# Designing a Minibinder Against a Longimicrobium PIN Domain Nuclease

The target is a PIN domain nuclease of a toxin-antitoxin system, from Longimicrobium.

Target sequence: MNRVLLDTHTFLWLTLEDGRLSSAARAMIDAEDTRALVSIVSLWEIGIKSGIGKLDLPDDFDSFVAAELRKRAIAILDLELAHVYRVHALPLHHRDPFDRMLVAQSLAEGIPVVGRDRELDAYGVDRRW

Starting binder sequence: DEKADKKLEKRMKRIQKLIKKDSSFLNEIVDEFEKILSPEDKKFFEYVKEIGSAEIIAAFIYLTLSGYKDDFKIFDKLLDIVDKVLDKYEK

This is the structural model for those sequences.
Amino acid sequence: MNRVLLDTHTFLWLTLEDGRLSSAARAMIDAEDTRALVSIVSLWEIGIKSGIGKLDLPDDFDSFVAAELRKRAIAILDLELAHVYRVHALPLHHRDPFDRMLVAQSLAEGIPVVGRDRELDAYGVDRRW
Amino acid sequence: DEKADKKLEKRMKRIQKLIKKDSSFLNEIVDEFEKILSPEDKKFFEYVKEIGSAEIIAAFIYLTLSGYKDDFKIFDKLLDIVDKVLDKYEK
């Protein structure tokens, strides 16, 4: 079973059925031998943005997330101490703390990231799109 | 905003320094955040408090403050909470 970590935008585009999700990324996520993961950090970011009106979800946050995780068999990647230690070792040029934590989780767990943002490549993550 | 980032960094430096001595203040910050945040955010804080280490809770406080940087009113309230709790425990 191959595990892939969805970045926040990829998770949103997948669950909101947005056309910005590439056909290659969708094929990777849907592959029978693949388990998609979403970070608790991405869910936290989505919850904040929804709560302050910067992101419209089709239902309340809890109901939306629970339904989509179940529907697509997406597992949650929890935040662990090893991830926190790894983020401190990252170069400081990138300032989005959510993205930095996702990179740290990907590197610490040895899991590729499905994401369109090429800026993540500077950290040496296995980014797929 | 560079100004918001500096305000955030200032508080996080104080948090990291105090954790070395005593981490009990983290739960008080989380409890005070819960009083003003939306139900969605409150659920995540309750989850983190239940199973998180001091470092994981501090990371979630950092991410929460960072996520609210664009909501000036909420951001300032959260910073005031951090200041109030830190002032109490640094004495």

Every structure and every verdict on binding below is computed from a modelled interface; nothing here was measured.

## 1. Phe44Leu, Ala59Ile, Phe60Asn

The first mutant makes three swaps in the binder: Phe44Leu on helix 3, and Ala59Ile and Phe60Asn on helix 4. It is predicted to bind far worse than the starting design, which remains the incumbent. In the incumbent, Phe44 lies against the target's Ile40, Leu43, Trp44 and Phe61, Ala59 meets Val84, and Phe60 meets Trp44. The mutant has no reliable modelled placement, so its new contacts cannot be read. One plausible reason is the loss of two aromatic rings from a greasy surface, but the three swaps cannot be separated.

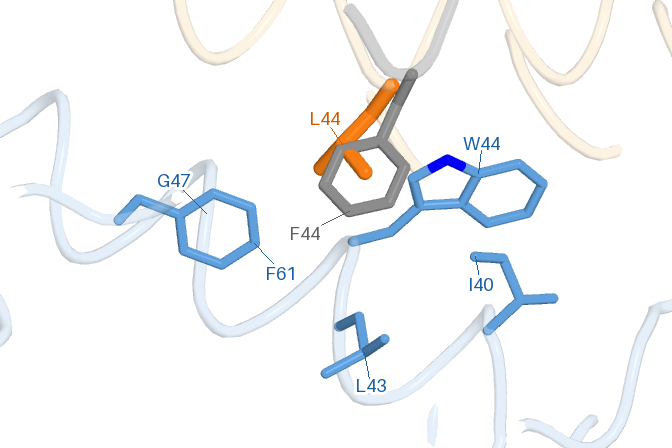
Close-up of Phe44Leu, with the old side chain gray, the new one orange and the target's Ile40, Leu43, Trp44, Gly47 and Phe61 blue. These views use one predicted model apiece and draw its polar contacts as dashes; the text follows the consensus of the predictions, so the two can differ.

## 2. Glu40Tyr, Leu63Met, Tyr68Phe

This mutant combines Glu40Tyr on helix 3 with Leu63Met and Tyr68Phe on helix 4. It is predicted to bind worse, and the incumbent stays. Glu40 rests on the target's Phe61, whereas Tyr40 finds no lasting partner. Met63 keeps Leu63's contacts with Val41, Pro97 and Phe98 and adds Met101; Phe68 still covers Ile48 and Ile52, as Tyr68 does. Elsewhere, binder Asp71 gains a salt bridge with target Lys54, but binder Lys43 loses its own with target Asp62, and binder Asp41 now sits near that same acid. The poorer charge pairing around Asp62 may contribute, though no single swap can be blamed.

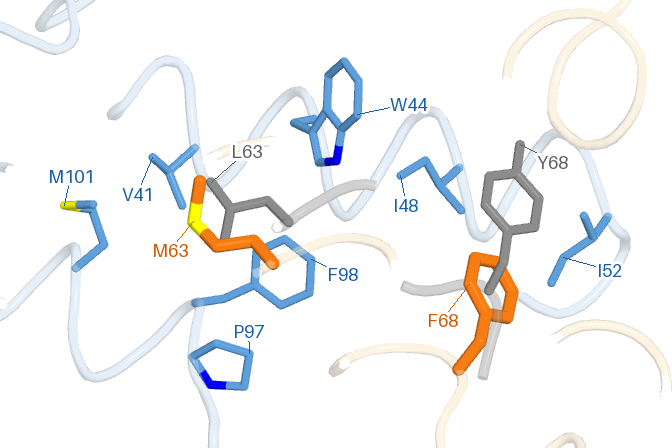
Close-up of Leu63Met and Tyr68Phe, with the target's Val41, Trp44, Ile48, Ile52, Pro97, Phe98 and Met101.

## 3. Phe60Tyr, Tyr62Asp, Leu63Phe

All three swaps here fall on helix 4: Phe60Tyr, Tyr62Asp and Leu63Phe. The mutant is predicted to bind worse, so the incumbent holds. Residue 60 still meets the target's Trp44, and residue 62 still meets Pro97. The larger Phe63 keeps Val41, Pro97 and Phe98 and reaches Trp44 and Met101 as well. What disappears is the hydrogen bond between binder Thr64 and target Trp44. Perhaps the bulkier ring at 63 disturbs its neighbour, a reminder that more contacts need not mean a better predicted interface.

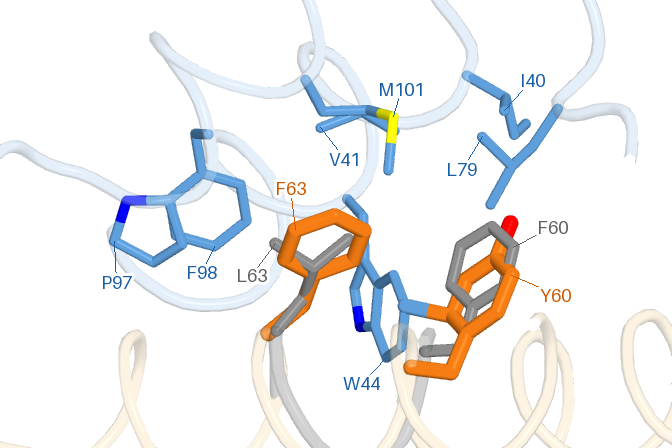
Close-up of Leu63Phe and Phe60Tyr, with the target's Ile40, Val41, Trp44, Leu79, Pro97, Phe98 and Met101.

## 4. Tyr47His

A single swap on helix 3, Tyr47His, makes up this mutant. It is predicted to bind better and becomes the new incumbent. Tyr47 hydrogen-bonds to the target's Asp78. His47 keeps that hydrogen bond and also lies against Asp78 and Ile40. Histidine can carry a positive charge, which would suit an acidic partner; that is a likely reason, not a demonstrated one. Because nothing else changes, the gain belongs to this position.

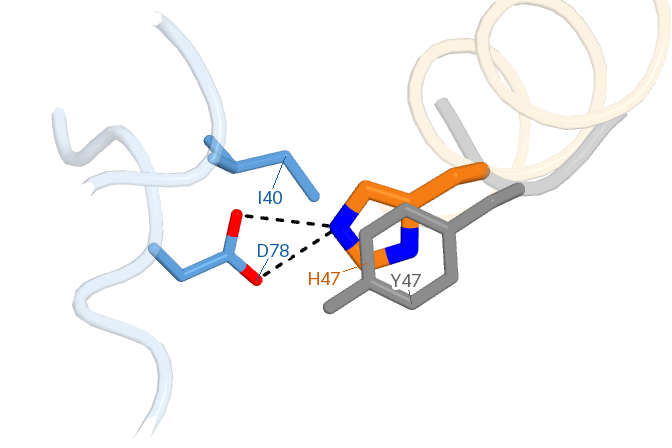
Close-up of Tyr47His, with the target's Ile40 and Asp78.

## 5. Asp5Lys, Ala59Gly, Asp71Glu

Here the swaps are spread out: Asp5Lys on helix 1, Ala59Gly on helix 4 and Asp71Glu in a loop. The mutant is predicted to bind far worse, and the His47 design remains the incumbent. There, binder Asp5 forms a salt bridge with target Arg95, Ala59 touches Val84, and Asp71 has only a faint contact with Ile52. No trustworthy placement emerges for the mutant. Lys5 would set like charges against each other at Arg95, and glycine tends to loosen a helix; either could matter, and the trial does not say which does.

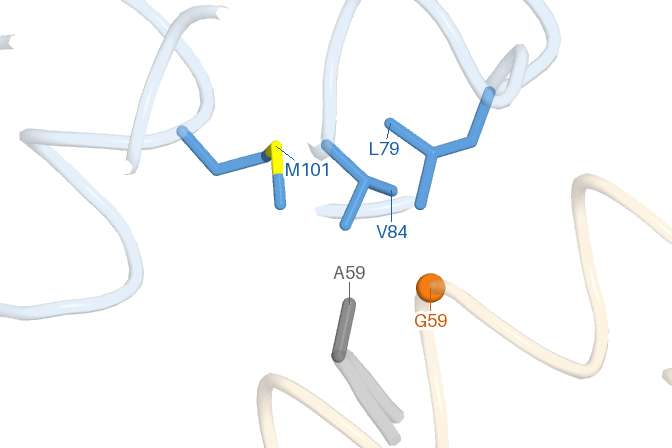
Close-up of Ala59Gly, with the target's Leu79, Val84 and Met101.

## 6. Glu40Met, Ser66Trp

This mutant pairs Glu40Met on helix 3 with Ser66Trp on helix 4. It is predicted to bind better, and both swaps carry forward into a new incumbent. Glu40 touches the target's Phe61; Met40 touches Phe61 and Gly47. Ser66 reaches only Pro97, while Trp66 covers Asp96, Pro97 and Phe98. Binder Asp70 also gains a salt bridge with target Lys54, though Ala59 gives up its contact with Val84. Larger nonpolar surfaces facing nonpolar target residues probably help, but the two swaps share the credit.

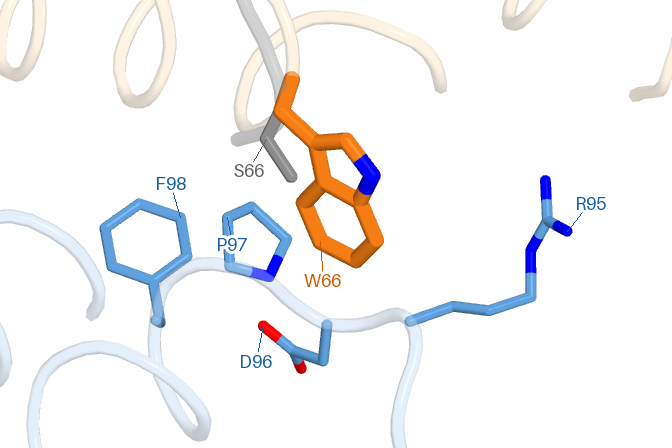
Close-up of Ser66Trp, with the target's Arg95, Asp96, Pro97 and Phe98.

## 7. Glu9Asp

One swap on helix 1, Glu9Asp, is tried alone. The mutant is predicted to bind about as well as the incumbent, which is kept. Glu9 has no lasting contact with the target, whereas Asp9 is modelled in a salt bridge with target Arg95. The charges match, yet the prediction hardly moves; an extra salt bridge here seems to add little.

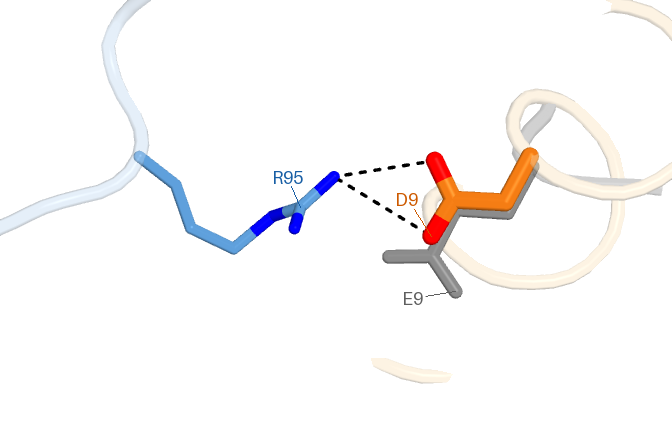
Close-up of Glu9Asp, with the target's Arg95.

## 8. Ile51Val, Glu55Asn, Tyr62Phe

The swaps are Ile51Val on helix 3, and Glu55Asn and Tyr62Phe on helix 4. Predicted binding is essentially unchanged, and the incumbent stays. Ile51 only grazes the target's Asp78 and Leu79, and Val51 grazes Asp78 alone. Glu55 lies on Leu81, while Asn55 makes looser contact with Leu81, Val84 and Tyr85. Phe62 rests on Pro97 just as Tyr62 does. These positions appear tolerant, perhaps because each contributes modestly, although opposing effects could also cancel.

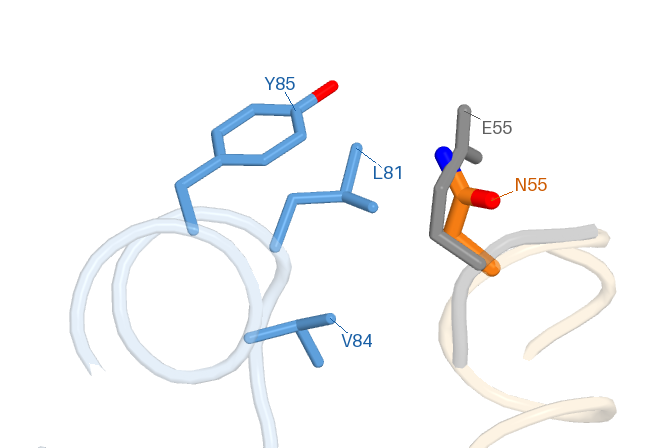
Close-up of Glu55Asn, with the target's Leu81, Val84 and Tyr85.

## 9. Tyr62Asp

This mutant isolates Tyr62Asp on helix 4, a swap seen earlier in company. Predicted binding stays level, and the incumbent is retained. Asp62 still touches the target's Pro97. Around it, binder Met40 gains Trp44 and Ile48, and binder Asp41 gains a hydrogen bond to Trp44. In exchange, Glu55 loses Leu81, Ile56 loses Leu79, and Thr64 loses its hydrogen bond to Trp44. Gains and losses may roughly balance; in any case, the aromatic ring at 62 does not look essential.

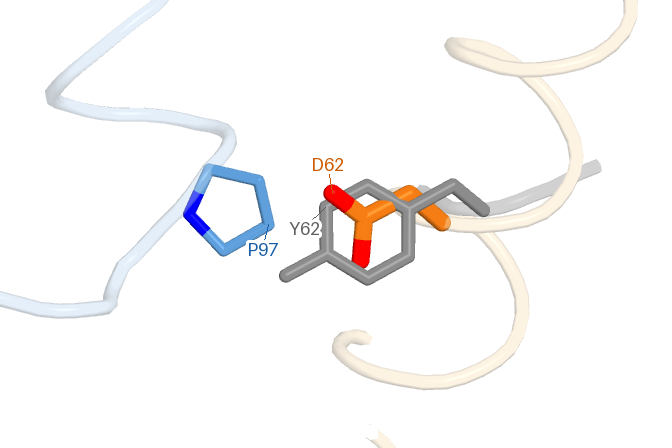
Close-up of Tyr62Asp, with the target's Pro97.

## 10. Lys3Glu, Asp41Leu, Phe60Ala

Three swaps arrive together: Lys3Glu on helix 1, Asp41Leu on helix 3 and Phe60Ala on helix 4. The mutant is predicted to bind better, and all three enter the new incumbent. Residue 3 has no lasting target contact before or after. Asp41 lies against the target's Trp44; Leu41 covers Trp44 and Ile48. Ala60 keeps Phe60's contact with Trp44 but gives up Leu79, and binder Val48 now meets Trp44 too. Replacing a charge with a nonpolar side chain beside Trp44 and Ile48 is a reasonable explanation, though the trial does not isolate it.

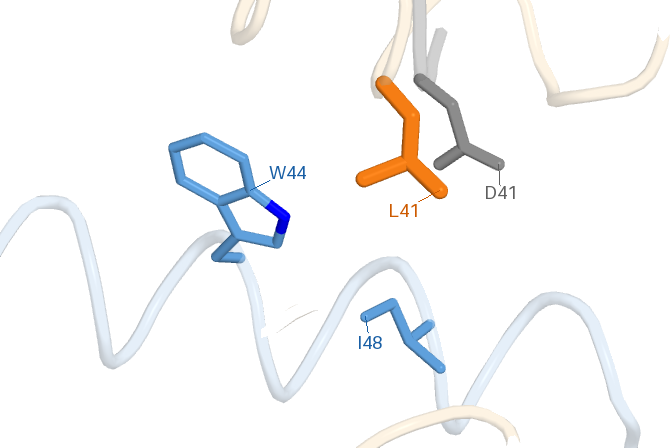
Close-up of Asp41Leu, with the target's Trp44 and Ile48.

## 11. Glu2Lys, Tyr62Asp, Tyr68Phe

This mutant joins Glu2Lys on helix 1 to Tyr62Asp and Tyr68Phe on helix 4. It is predicted to bind worse, leaving the incumbent in place. Residue 2 touches nothing lastingly in either version, Asp62 keeps Pro97, and Phe68 keeps Ile48 and Ile52. Binder Trp66 even gains contact with target Arg95. Tyr62Asp alone was neutral in an earlier incumbent, so the missing hydroxyl at 68 is a suspect, but the listed contacts do not settle the matter.

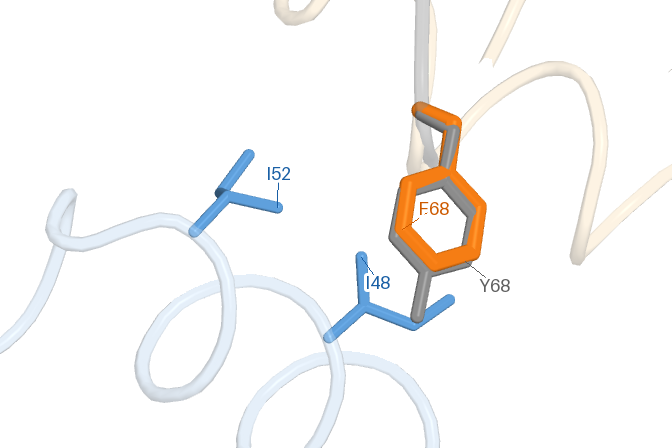
Close-up of Tyr68Phe, with the target's Ile48 and Ile52.

## 12. Leu63Met

Leu63Met on helix 4 now stands alone. The mutant is predicted to bind worse, and the incumbent remains. Met63 touches the same target residues as Leu63: Val41, Pro97 and Phe98. The contacts therefore do not explain the drop. Methionine's greater flexibility may cost something, and since this is a single swap, the loss does belong to position 63.

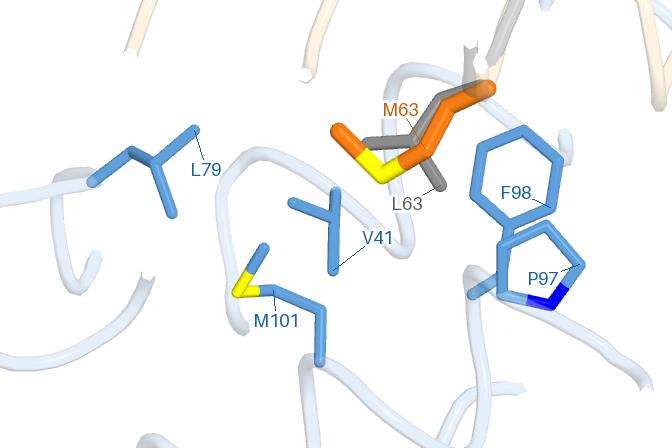
Close-up of Leu63Met, with the target's Val41, Leu79, Pro97, Phe98 and Met101.

## 13. Glu55Pro

The only swap is Glu55Pro on helix 4. Predicted binding is about the same, and the incumbent stays. Pro55 lies on the target's Leu81, as Glu55 does. Proline often disrupts helices, so the neutral result deserves notice; the preserved contact is consistent with it. No charge seems to be needed here.

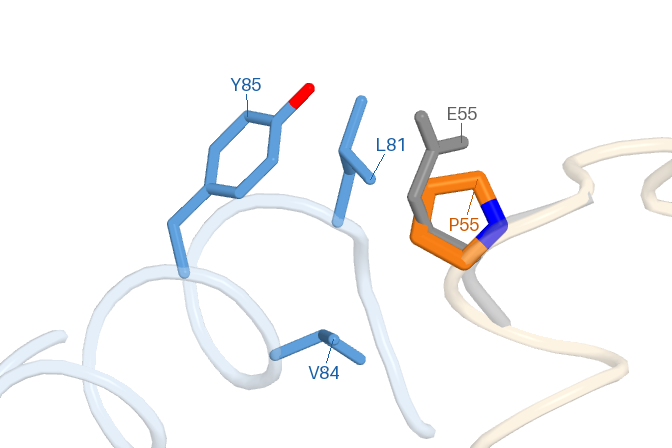
Close-up of Glu55Pro, with the target's Leu81, Val84 and Tyr85.

## 14. Lys43Pro, Trp66Ser

This mutant combines Lys43Pro on helix 3 with Trp66Ser on helix 4. It is predicted to bind worse, and the incumbent is kept. Lys43 forms a salt bridge with target Asp62, and Pro43 has no lasting contact at all. Ser66 retains Pro97 but loses the Asp96 and Phe98 that Trp66 covers. Nearby, binder Leu41 trades Trp44 for Gly47, and Asp71 leaves Ile52. Lost charge pairing and lost aromatic surface are both plausible causes, and they cannot be told apart.

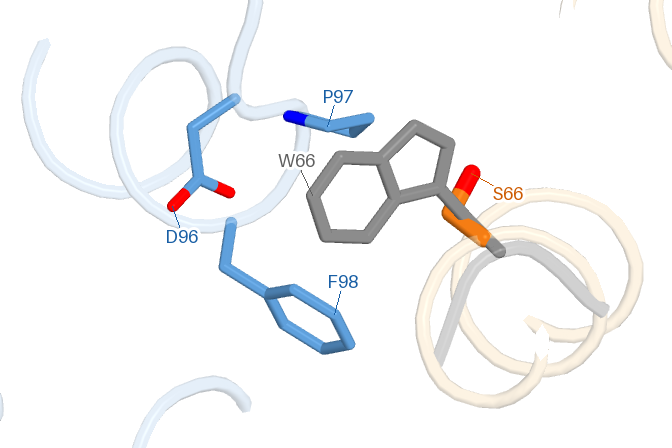
Close-up of Trp66Ser, with the target's Asp96, Pro97 and Phe98.

## 15. Leu41Ile, Thr64Val, Tyr68Leu

The swaps are Leu41Ile on helix 3, and Thr64Val and Tyr68Leu on helix 4. The mutant is predicted to bind far worse, so the incumbent stands. Ile41 keeps the target's Ile48 but drops Trp44. Thr64 hydrogen-bonds to Trp44; Val64 merely brushes Ile48. Leu68 still covers Ile48 and Ile52, binder Leu63 picks up Trp44, and Asp71 loses Ile52. Weakened engagement of Trp44 is a sensible inference, with the share of each swap unknown.

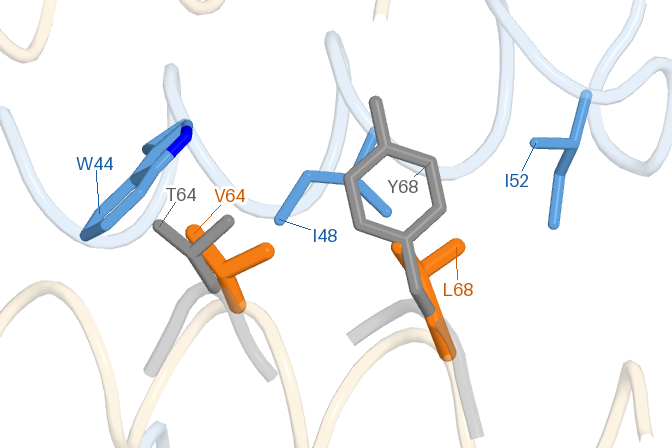
Close-up of Tyr68Leu and Thr64Val, with the target's Trp44, Ile48 and Ile52.

## 16. Gly67Ser

A single swap, Gly67Ser, falls on helix 4. The mutant is predicted to bind far worse, and the incumbent is unchanged. Gly67 sits close to the target's Ile48, Ile52 and Phe98 with only slight contact, while Ser67 presses on Ile48. Meanwhile binder Leu63 loses Val41, Thr64 loses its hydrogen bond to Trp44, and Asp71 loses Ile52. Even a small added side chain may be too large for this spot, displacing better contacts around it.

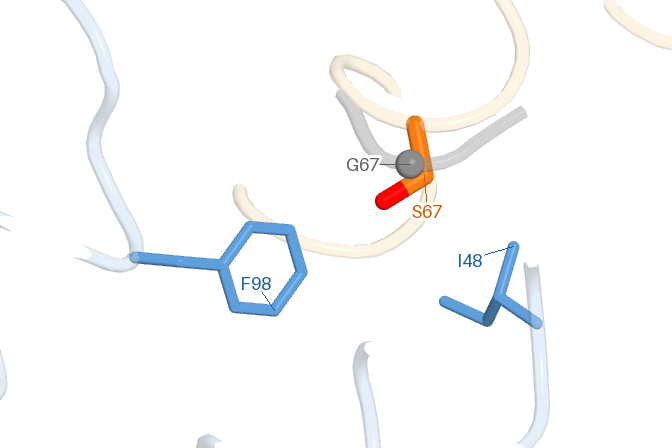
Close-up of Gly67Ser, with the target's Ile48 and Phe98.

## 17. Lys7Ala, Gln16Glu

Both swaps, Lys7Ala and Gln16Glu, are on helix 1. Predicted binding is level with the incumbent, which is retained. Neither position has a lasting target contact before or after, which fits the lack of change.

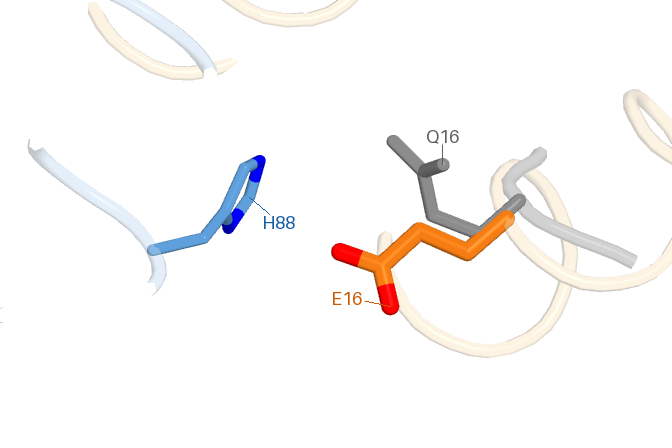
Close-up of Gln16Glu, with the target's His88.

## 18. Val48Ile, Ala60Thr, Leu63Glu

This mutant joins Val48Ile on helix 3 to Ala60Thr and Leu63Glu on helix 4. It is predicted to bind far worse, and the incumbent survives. Val48 and Ala60 both meet the target's Trp44, and Leu63 meets Val41, Pro97 and Phe98. The mutant has no dependable modelled placement. A charged Glu63 facing that nonpolar group is the likeliest problem, but the other two swaps may share in it.

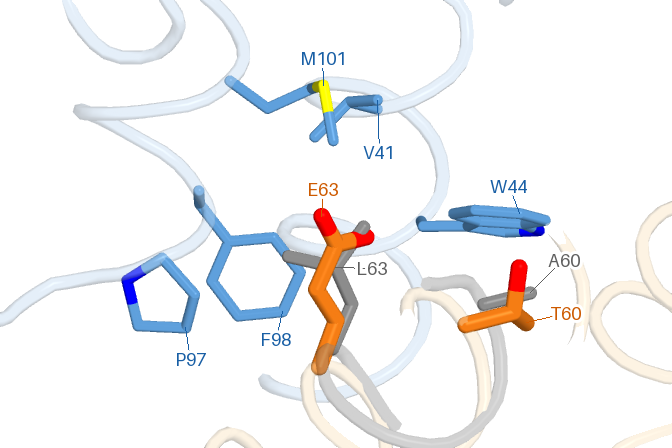
Close-up of Leu63Glu and Ala60Thr, with the target's Val41, Trp44, Pro97, Phe98 and Met101.

## The best design

The overall best is the incumbent from mutant 10, carrying Lys3Glu, Glu40Met, Asp41Leu, Tyr47His, Phe60Ala and Ser66Trp. It is predicted to bind far better than the starting design, with a confidently modelled interface.

Final binder sequence: DEEADKKLEKRMKRIQKLIKKDSSFLNEIVDEFEKILSPMLKKFFEHVKEIGSAEIIAAAIYLTLWGYKDDFKIFDKLLDIVDKVLDKYEK

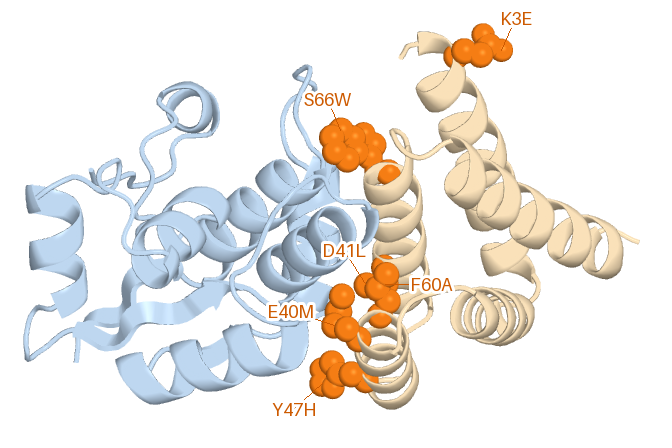
The whole final complex, with the target pale blue, the binder pale orange and the side chains that differ from the start shown as orange spheres.

## What this target wants from a binder

The predictions favor two binder helices, 3 and 4, that present mostly nonpolar side chains with a few well-placed polar ones. Target Trp44 is the hub: Leu41, Phe44, Phe45, Val48 and Ala60 lie against it, and Thr64 hydrogen-bonds to it. That hydrogen bond is worth keeping, although one neutral mutant lost it.

Position 63 wants leucine. Methionine alone lowers predicted binding, and phenylalanine and glutamate appear only in mutants that do worse. Position 67 wants glycine, since serine alone is severely damaging. Position 47 favors histidine beside the target's Asp78. These are the best-isolated lessons.

Others are more tentative because swaps came together. Met40 and Trp66 suit the nonpolar patches around Phe61 and around Pro97 and Phe98. Leucine at 41 looks better than aspartate, and tyrosine at 68 looks safer than phenylalanine or leucine. Lysine at 43 is worth retaining opposite target Asp62, and Asp70 can pair with Lys54. At position 60, small alanine sits in the best design, while asparagine, tyrosine and threonine appear only in losing combinations.

Positions 55 and 62 tolerate varied side chains, and the helix 1 swaps at 7, 9 and 16 change little, so effort is better spent elsewhere. The main things to avoid are a charge facing Val41, Pro97 and Phe98, any added bulk at 67, and the assumption that more contacts guarantee a better prediction.